Designing an antibody Fv against the NrdR ATP-cone domain

The target was the ATP-cone domain of the transcriptional repressor NrdR from Thermoanaerobacter sp.

Target (residues unprefixed): ILVIKKDNRREVYDRDKILKGMIKACEKRPVPIKVLEEITDEIDKRIINSMEREITSTEIGEMVMEKLKNVDEVAYVRFASVYRQFKDINT

Starting Fv (heavy chain H:, light chain L:, each numbered sequentially): VH: EVQLVESGAEVKKPGSSVKVSCKASGGTLSNYIYTWVRQAPGQGLEWVGGFTDDFDTENYAQKFQGRVTITADESTSTAYMELTSLTSEDTAVYYCAREEFYGPEKHIPWGQGTLVTVSS VL: DIQLTQSPSSLSASVGDRVTITCQASQDIYEDLNWYQQKPGKAPNLLIYDADTLQTGVPSRFRGSGSGTDFTFTISSLQPEDIATYYCQQDLLLPSTFGQGTRLEIK

Predicted starting complex, target first:
Amino acid sequence: ILVIKKDNRREVYDRDKILKGMIKACEKRPVPIKVLEEITDEIDKRIINSMEREITSTEIGEMVMEKLKNVDEVAYVRFASVYRQFKDINT
Amino acid sequence: EVQLVESGAEVKKPGSSVKVSCKASGGTLSNYIYTWVRQAPGQGLEWVGGFTDDFDTENYAQKFQGRVTITADESTSTAYMELTSLTSEDTAVYYCAREEFYGPEKHIPWGQGTLVTVSS
Amino acid sequence: DIQLTQSPSSLSASVGDRVTITCQASQDIYEDLNWYQQKPGKAPNLLIYDADTLQTGVPSRFRGSGSGTDFTFTISSLQPEDIATYYCQQDLLLPSTFGQGTRLEIK
Repeated sequence: ILVIKKDNRREVYDRDKILKGMIKACEKRPVPIKVLEEITDEIDKRIINSMEREITSTEIGEMVMEKLKNVDEVAYVRFASVYRQFKDINT
Repeated sequence: EVQLVESGAEVKKPGSSVKVSCKASGGTLSNYIYTWVRQAPGQGLEWVGGFTDDFDTENYAQKFQGRVTITADESTSTAYMELTSLTSEDTAVYYCAREEFYGPEKHIPWGQGTLVTVSS
Repeated sequence: DIQLTQSPSSLSASVGDRVTITCQASQDIYEDLNWYQQKPGKAPNLLIYDADTLQTGVPSRFRGSGSGTDFTFTISSLQPEDIATYYCQQDLLLPSTFGQGTRLEIK
């Protein structure tokens, strides 16, 4: 499975990038690593079960934000800021 | 362990462009944030923008939006910042920094800085 | 953008003094505040991250505290090598922002 970057570069899909990104967003937050591993497994299954050969980095980012929104507000804001350039914590 | 070496000082005319490079020696490959910060003579630090390899996102401070492009080449461990439509207000030292994602400690090596002088 | 305001803008102190610098954020940034030291002609150097965590190799006389919008940086006993400009930086939201800096001199 290839990840299509915003500049149309192609990169081999790597599920560990999803987990690593969430670990970073949850730094110093009371979120167990097991929760992040379970979320990573859910997203990974969703990507693999789609049977698509390609997926956009945008689609992956949206899946991560959907999951983090229900896990920890600060982790969501940290991740979403990088991804969507939020200017206000209330969004 | 990681050293960031920036390209040499540049003197530019107004209206031109500059591309500063930042090469990481001994670096590892993925999961980095590349950050560019500038400092005009006698002034404070100003965040220019960054590029996150995860999810392929770039973010720029509003004042640089449309004039700056930040890229990275993992194969050469080199980040680039290109700033266009230069004015004398862009005269500054430009620093690169690279944050690694993992571990309980935060490691942010900085480059030595690249002086860009914009003069008529 | 999140604005950071440092106080004071400059100060002079004697070796051995306790030095205190404050940083106020325009909105809640939780603990996502870093403190940098910059000596003349050098790149900034990270001293404290996540408000209160000392970077490896940084002397224990440096301390950070605070959360939310009000943060404090303290040098418990000022040393001659601490002459520098100090900056706070928030990294909760992009674009990341810096305080205007506090220039520290020794009398």

All structures and binding outcomes here were computed predictions, not measurements.

Round 1. Once H:D54->R, H:Y102->T and L:Y30->E were in the sequence, predicted affinity was far lower than for the starting design. H:D54 in CDR-H2 had grazed K17 and G21, H:Y102 in CDR-H3 had packed against K20 and I23, and L:Y30 in CDR-L1 against V74 and I89. The variant could not be docked reliably. Losing both rings while bringing arginine near a lysine was plausibly too much.

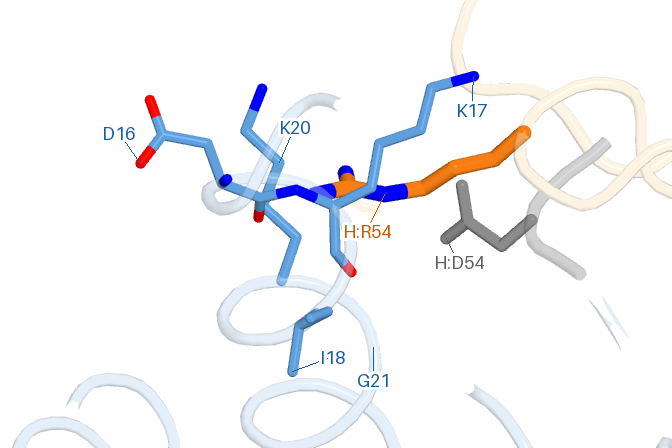
H:D54->R laid onto the earlier pose near K17, K20 and G21, with the old side chain gray, the new one orange and target residues blue. Throughout, dashed lines are the polar contacts of just the one model drawn; the discussion ignores those that don't recur across predictions.

Round 2. The H:F55->L, L:D52->R variant was compared with the running best, and its predicted binding was judged about equivalent. In CDR-H2, the phenylalanine had rested on G61 and F79; in a shifted pose, leucine met F79, V82 and Y83, keeping a hydrophobic contact there. In CDR-L2, the arginine gave up the aspartate's salt bridge to K28, suggesting that this pair was dispensable or compensated.

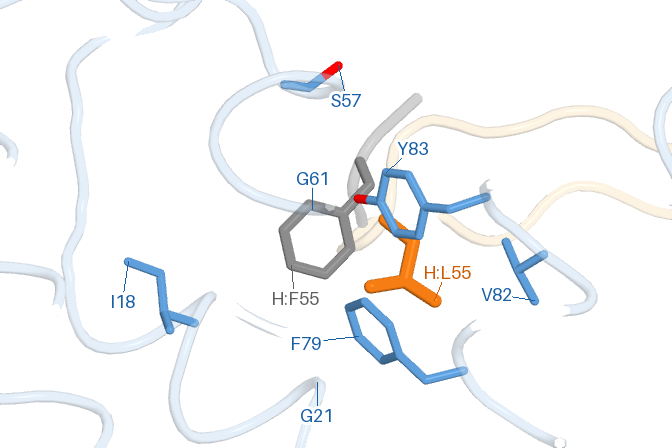
H:F55->L with G61, F79, V82 and Y83.

Round 3. Modelling H:T57->A with L:L94->I suggested better binding, and this became the running best. Alanine kept threonine's contact with Y83. In CDR-L3, isoleucine lay against S81 and Q85, replacing leucine's V82 contact and backbone hydrogen bond to S81. The CDR-H2 salt bridges also rearranged: H:D53 left K17 for K5 and R9, H:D54 took up K17, and H:D56 released R9. That pairing may have suited the basic patch better.

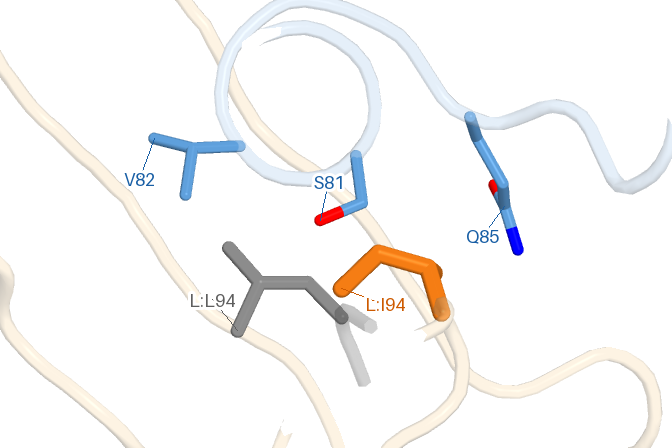
L:L94->I with S81, V82 and Q85.

Round 4. Following H:D56->E and H:N59->D, predicted affinity decreased relative to the running best. The longer glutamate still reached K6 and S57, but lost H:D56's hydrogen bonds with K6 and its packing on K5. H:N59 had hydrogen-bonded to the V82 backbone and leaned on Q85; aspartate, which cannot donate to a carbonyl, only brushed V82. The pose moved, breaking salt bridges to K5 and K6.

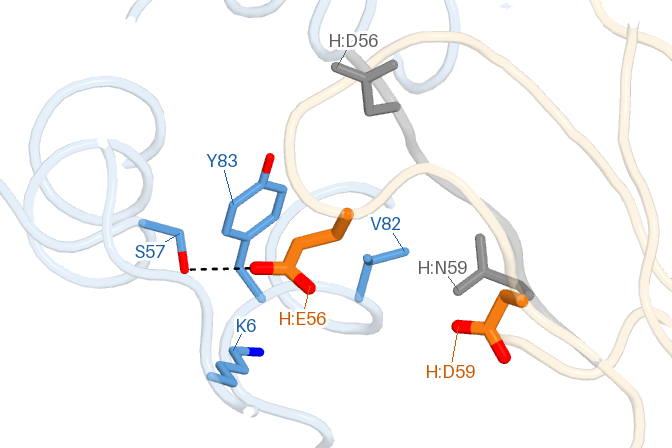
H:D56->E and H:N59->D with K6, S57 and V82, the old binder laid onto the new pose.

Round 5. With H:F55->Y, H:A57->T and H:P104->L in place, affinity was expected to be lower. Tyrosine kept F79 and Y83, let go of G61 and hydrogen-bonded to the G21 backbone. Threonine lost alanine's hold on Y83, and leucine in CDR-H3 lost proline's faint touch on E27. The binder shifted and H:D53 parted from K5 and R9, which may have outweighed the new bond.

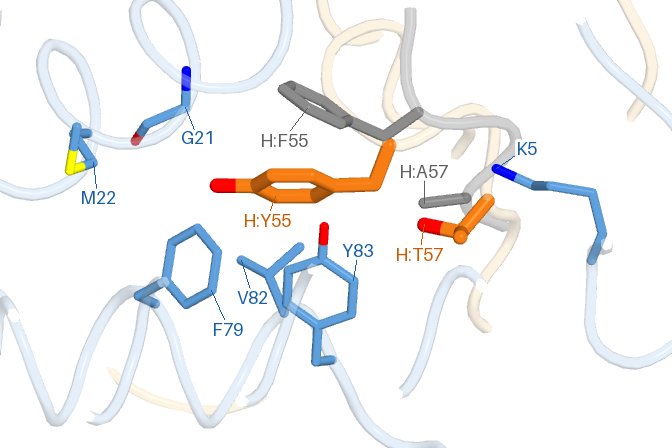
H:F55->Y and H:A57->T with G21, F79, V82 and Y83, the old binder laid onto the new pose.

Round 6. The variant carrying H:K106->L and L:E31->K was judged about equal to the running best in modelled binding. Leucine removed a CDR-H3 positive charge near K24 and just reached E27, while the CDR-L1 lysine lost glutamate's marginal contact with K28. Any relief of repulsion may have been offset as the pose moved and H:D53 lost its salt bridges.

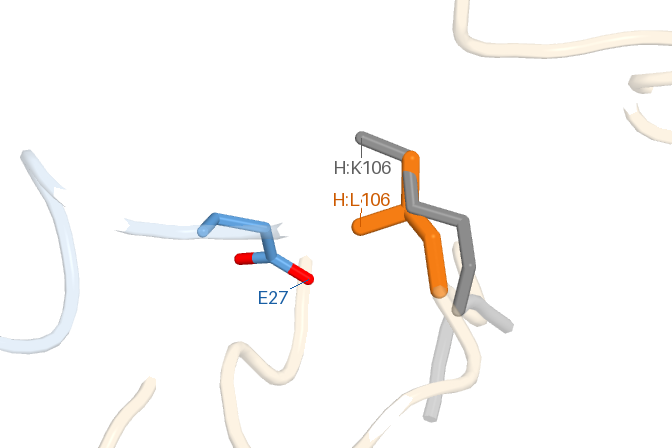
H:K106->L with E27, the old binder laid onto the new pose.

Round 7. Modelling H:D54->S with L:Y30->F suggested poorer binding. H:D54 had bridged K5 and K17 despite the nearby E11, whereas serine scarcely reached K17. Phenylalanine sat on V74 as tyrosine had. In the altered pose H:D53 picked up K17, but H:D56 and H:E58 lost polar contacts with K6. The missing carboxylate seemed the likelier cause.

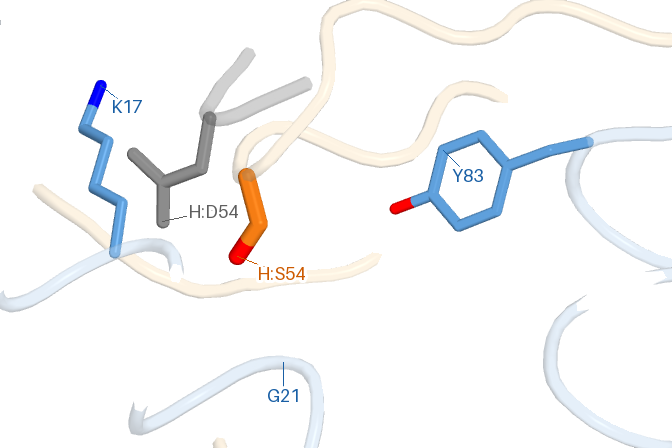
H:D54->S with K17 and G21, the old binder laid onto the new pose.

Round 8. Following H:T52->A, H:E100->D and H:P104->L, computed affinity increased, and all three were carried forward. In CDR-H2, alanine only skimmed V82, as threonine had. The CDR-H3 changes removed faint contacts with K24 and E27, respectively. H:F55 gained packing against V82, perhaps helped by the smaller neighbour, but the changed residues' own contacts did not explain the gain.

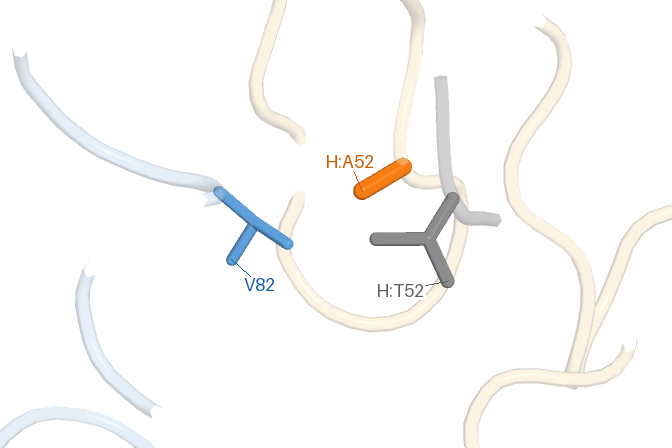
H:T52->A with V82.

Round 9. Once H:D54->V and L:Y30->F were introduced, predicted affinity was lower. Valine made only glancing contact with K5, giving up the salt bridges to K5 and K17, and H:N59 lost its bond to V82. Phenylalanine again preserved the V74 contact. This pointed to the lost charge, although both this round and round 7 also removed the L:Y30 hydroxyl.

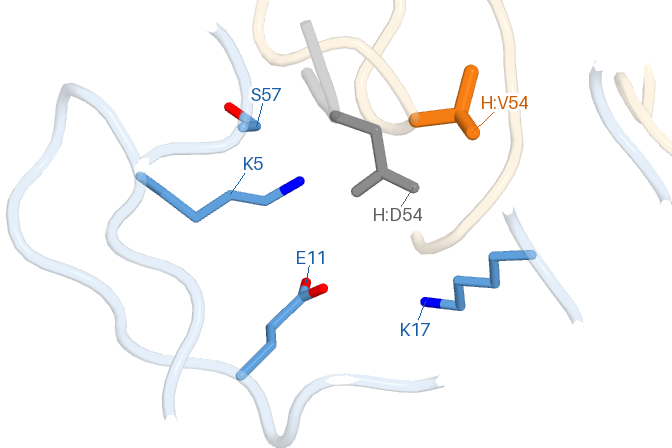
H:D54->V with K5, E11 and K17.

Round 10. Against the running best, the L:D32->H, L:D50->L variant was predicted to bind far worse. In CDR-L1, histidine packed and hydrogen-bonded against R78, where aspartate had formed a salt bridge. In CDR-L2, leucine removed a like charge near E27, packed against E27 and K28, and kept the backbone bond to K28. Those apparent gains probably could not replace the R78 charge pair.

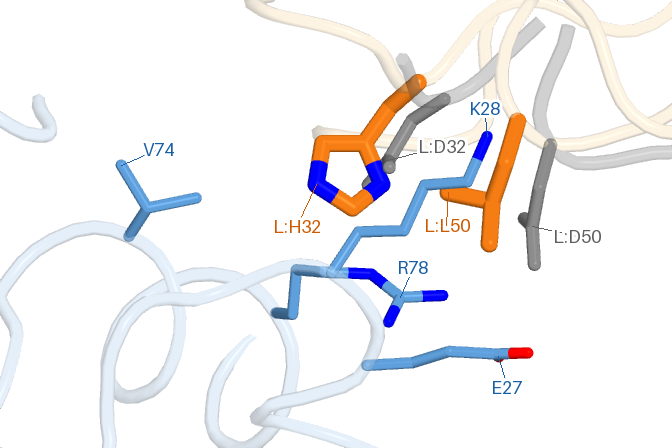
L:D32->H and L:D50->L with E27, K28 and R78.

Round 11. Modelling H:Y102->L with L:D32->N suggested much poorer binding. The tyrosine had lain across K17, K20 and G21, and the aspartate had paired with R78. No trustworthy pose emerged. A flat ring suits a helix face made of glycine and lysine stems, and asparagine lacks aspartate's charge, so either loss could have mattered.

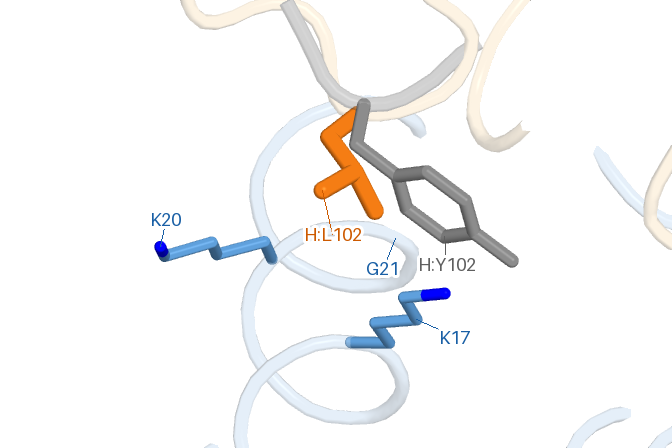
H:Y102->L with K17, K20 and G21.

Round 12. Following H:A52->V and H:D56->L, expected affinity fell sharply. Valine lost alanine's slight touch on V82. Leucine abandoned H:D56's packing against K5 and K6 and its hydrogen bonds with K6, settling on Y83 as the binder moved. The H:D53 bridge to R9 also broke. A hydrophobic side chain apparently could not hold this polar edge.

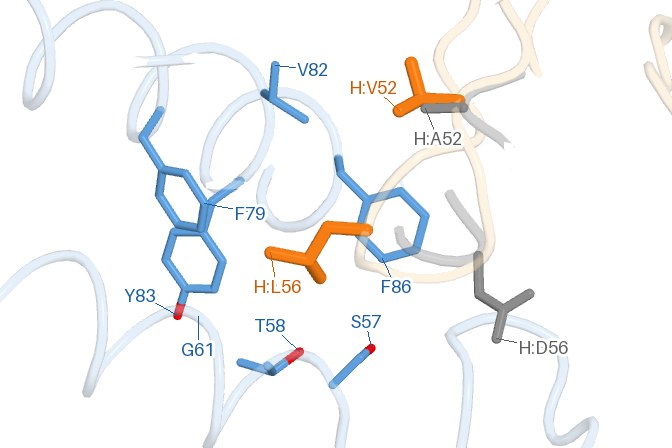
H:A52->V and H:D56->L with F79, V82 and Y83, the old binder laid onto the new pose.

Round 13. With H:D56->F and L:L93->R in the sequence, modelled affinity was far lower. The pose changed, and phenylalanine likewise left K5 and K6 for Y83. In CDR-L3, arginine lay against V77 instead of leucine's partners, F86 and D88. Together with rounds 4 and 12, this suggested that H:D56 needed both its short reach and its polarity.

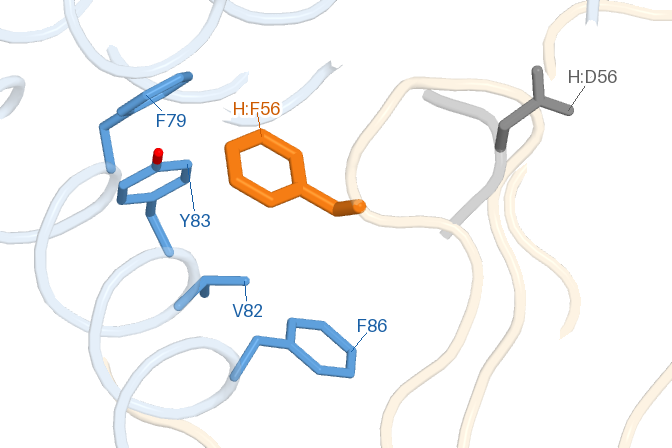
H:D56->F with F79, V82 and Y83, the old binder laid onto the new pose.

Round 14. The H:Y102->Q, L:L93->F variant was judged far worse than the running best in predicted binding. Glutamine made no lasting contact, vacating tyrosine's place on K17, K20 and G21. Phenylalanine traded F86 and D88 for V77, and H:F55 came off V82. The lost tyrosine ring was again a likely contributor, though the CDR-L3 change could have shared the blame.

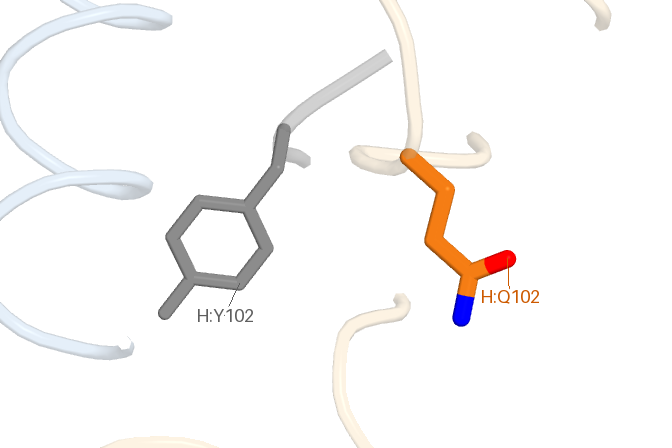
H:Y102->Q, the old binder laid onto the new pose, with no target residue close enough to draw.

Round 15. Modelling H:D53->Q, H:F55->I and L:D32->E suggested much poorer binding. Glutamine lost the salt bridges to K5 and R9. As the binder shifted, isoleucine landed on K20 and G21, away from phenylalanine's site on F79, V82 and Y83. Glutamate kept the R78 salt bridge, so the damage more probably lay in CDR-H2.

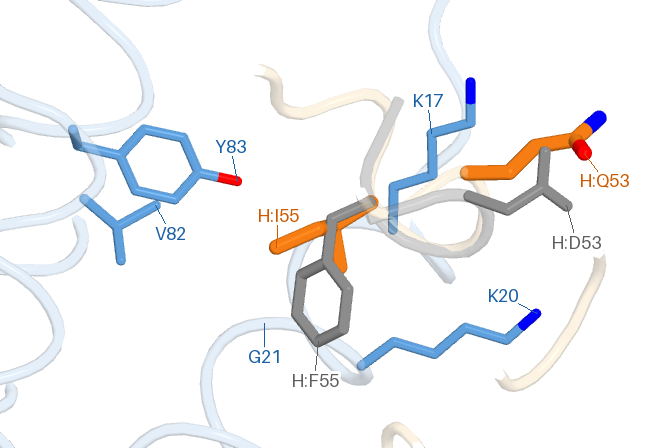
H:D53->Q and H:F55->I with K20, G21, V82 and Y83, the old binder laid onto the new pose.

Round 16. Following H:A57->T and H:F101->L, predicted affinity increased, giving a new running best. The restored threonine packed against Y83 as alanine had. In CDR-H3, phenylalanine had contacted V82, while leucine merely brushed K24. L:I94 gained a backbone hydrogen bond to S81, and H:S30 replaced H:N31 in bonding to K17. These small adjustments did not clearly account for the improvement.

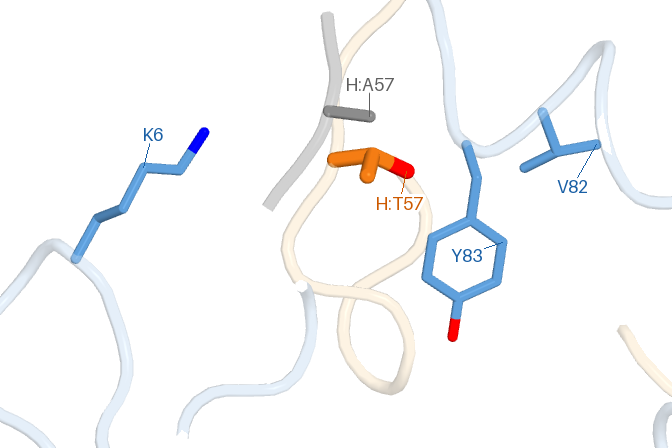
H:A57->T with K6, V82 and Y83.

Round 17. Once H:F55->Y and H:G103->S were added, predicted affinity was essentially unchanged. Tyrosine occupied the same F79, V82 and Y83 site as phenylalanine, so the hydroxyl appeared tolerable here. In CDR-H3, serine made a backbone hydrogen bond to K24, which glycine had hardly reached. H:N59 switched backbone partners and L:I94 lost its S81 bond, perhaps cancelling any benefit.

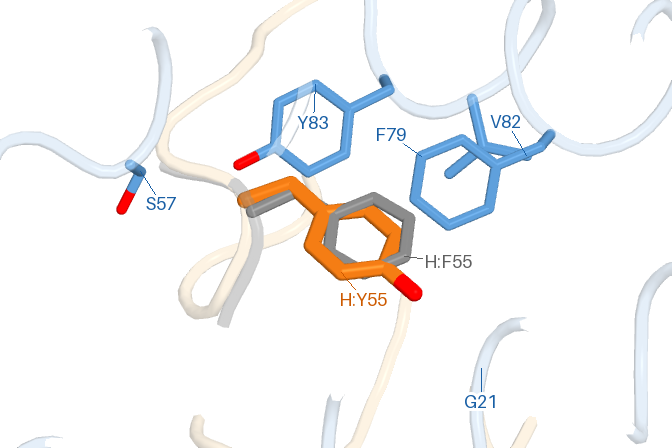
H:F55->Y with F79, V82 and Y83.

Round 18. The H:G103->S, L:S96->W variant was judged about equivalent to the running best in computed binding. Serine again bonded through its backbone to K24, and H:E99 gained a salt bridge to that lysine. In CDR-L3, the serine had made no steady contact, and the bulky tryptophan only grazed V82. The extra contacts brought no evident benefit.

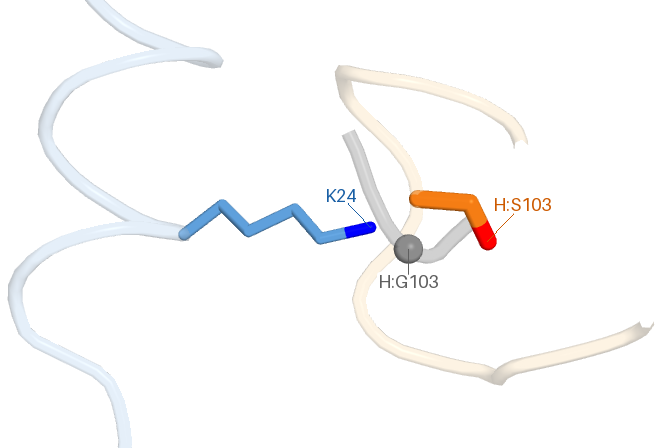
H:G103->S with K24.

The best design overall came from round 16 and differed from the start by H:T52->A, H:E100->D, H:F101->L, H:P104->L and L:L94->I. It was predicted to bind far better than the starting Fv, with moderate confidence in the modelled interface.

Final design: VH: EVQLVESGAEVKKPGSSVKVSCKASGGTLSNYIYTWVRQAPGQGLEWVGGFADDFDTENYAQKFQGRVTITADESTSTAYMELTSLTSEDTAVYYCAREDLYGLEKHIPWGQGTLVTVSS VL: DIQLTQSPSSLSASVGDRVTITCQASQDIYEDLNWYQQKPGKAPNLLIYDADTLQTGVPSRFRGSGSGTDFTFTISSLQPEDIATYYCQQDLLIPSTFGQGTRLEIK

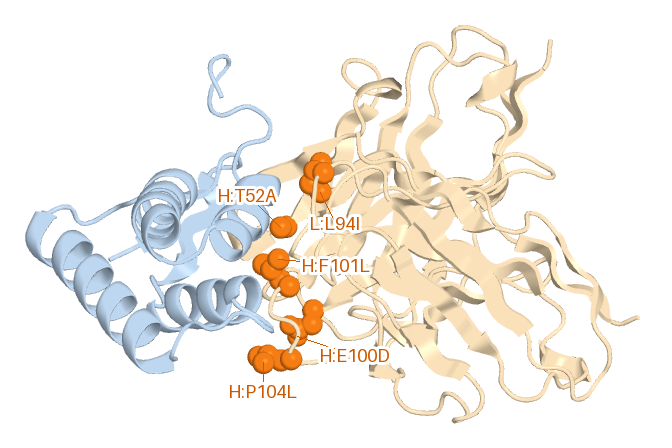
The whole final complex, with the target pale blue, the binder pale orange and side chains that differ from the start as orange spheres.

Because changes always came in combination, the preferences at individual positions remained inferences. The predictions favored an acidic CDR-H2 against the target's basic patch: H:D53 for K5 and R9, H:D54 for K17, a short hydrogen-bonding H:D56 at K6, and H:E58 paired with K6. Beside these, they favored a hydrophobic H:F55 on F79, V82 and Y83, with leucine or tyrosine tolerated in some combinations. They also favored a small residue at H:52 and an amide at H:N59 for the V82 backbone.

Elsewhere, the favored design kept the H:Y102 ring across K17, K20 and G21 and the L:D32 carboxylate at R78, with L:Y30, L:L92 and L:I94 packing against V74, V77 and S81. The predictions argued against neutralizing the key aspartates, lengthening H:D56 or making it hydrophobic, replacing H:Y102 with a nonaromatic residue and, less certainly, enlarging L:L93. They gave little reason to pursue extra contacts with K24.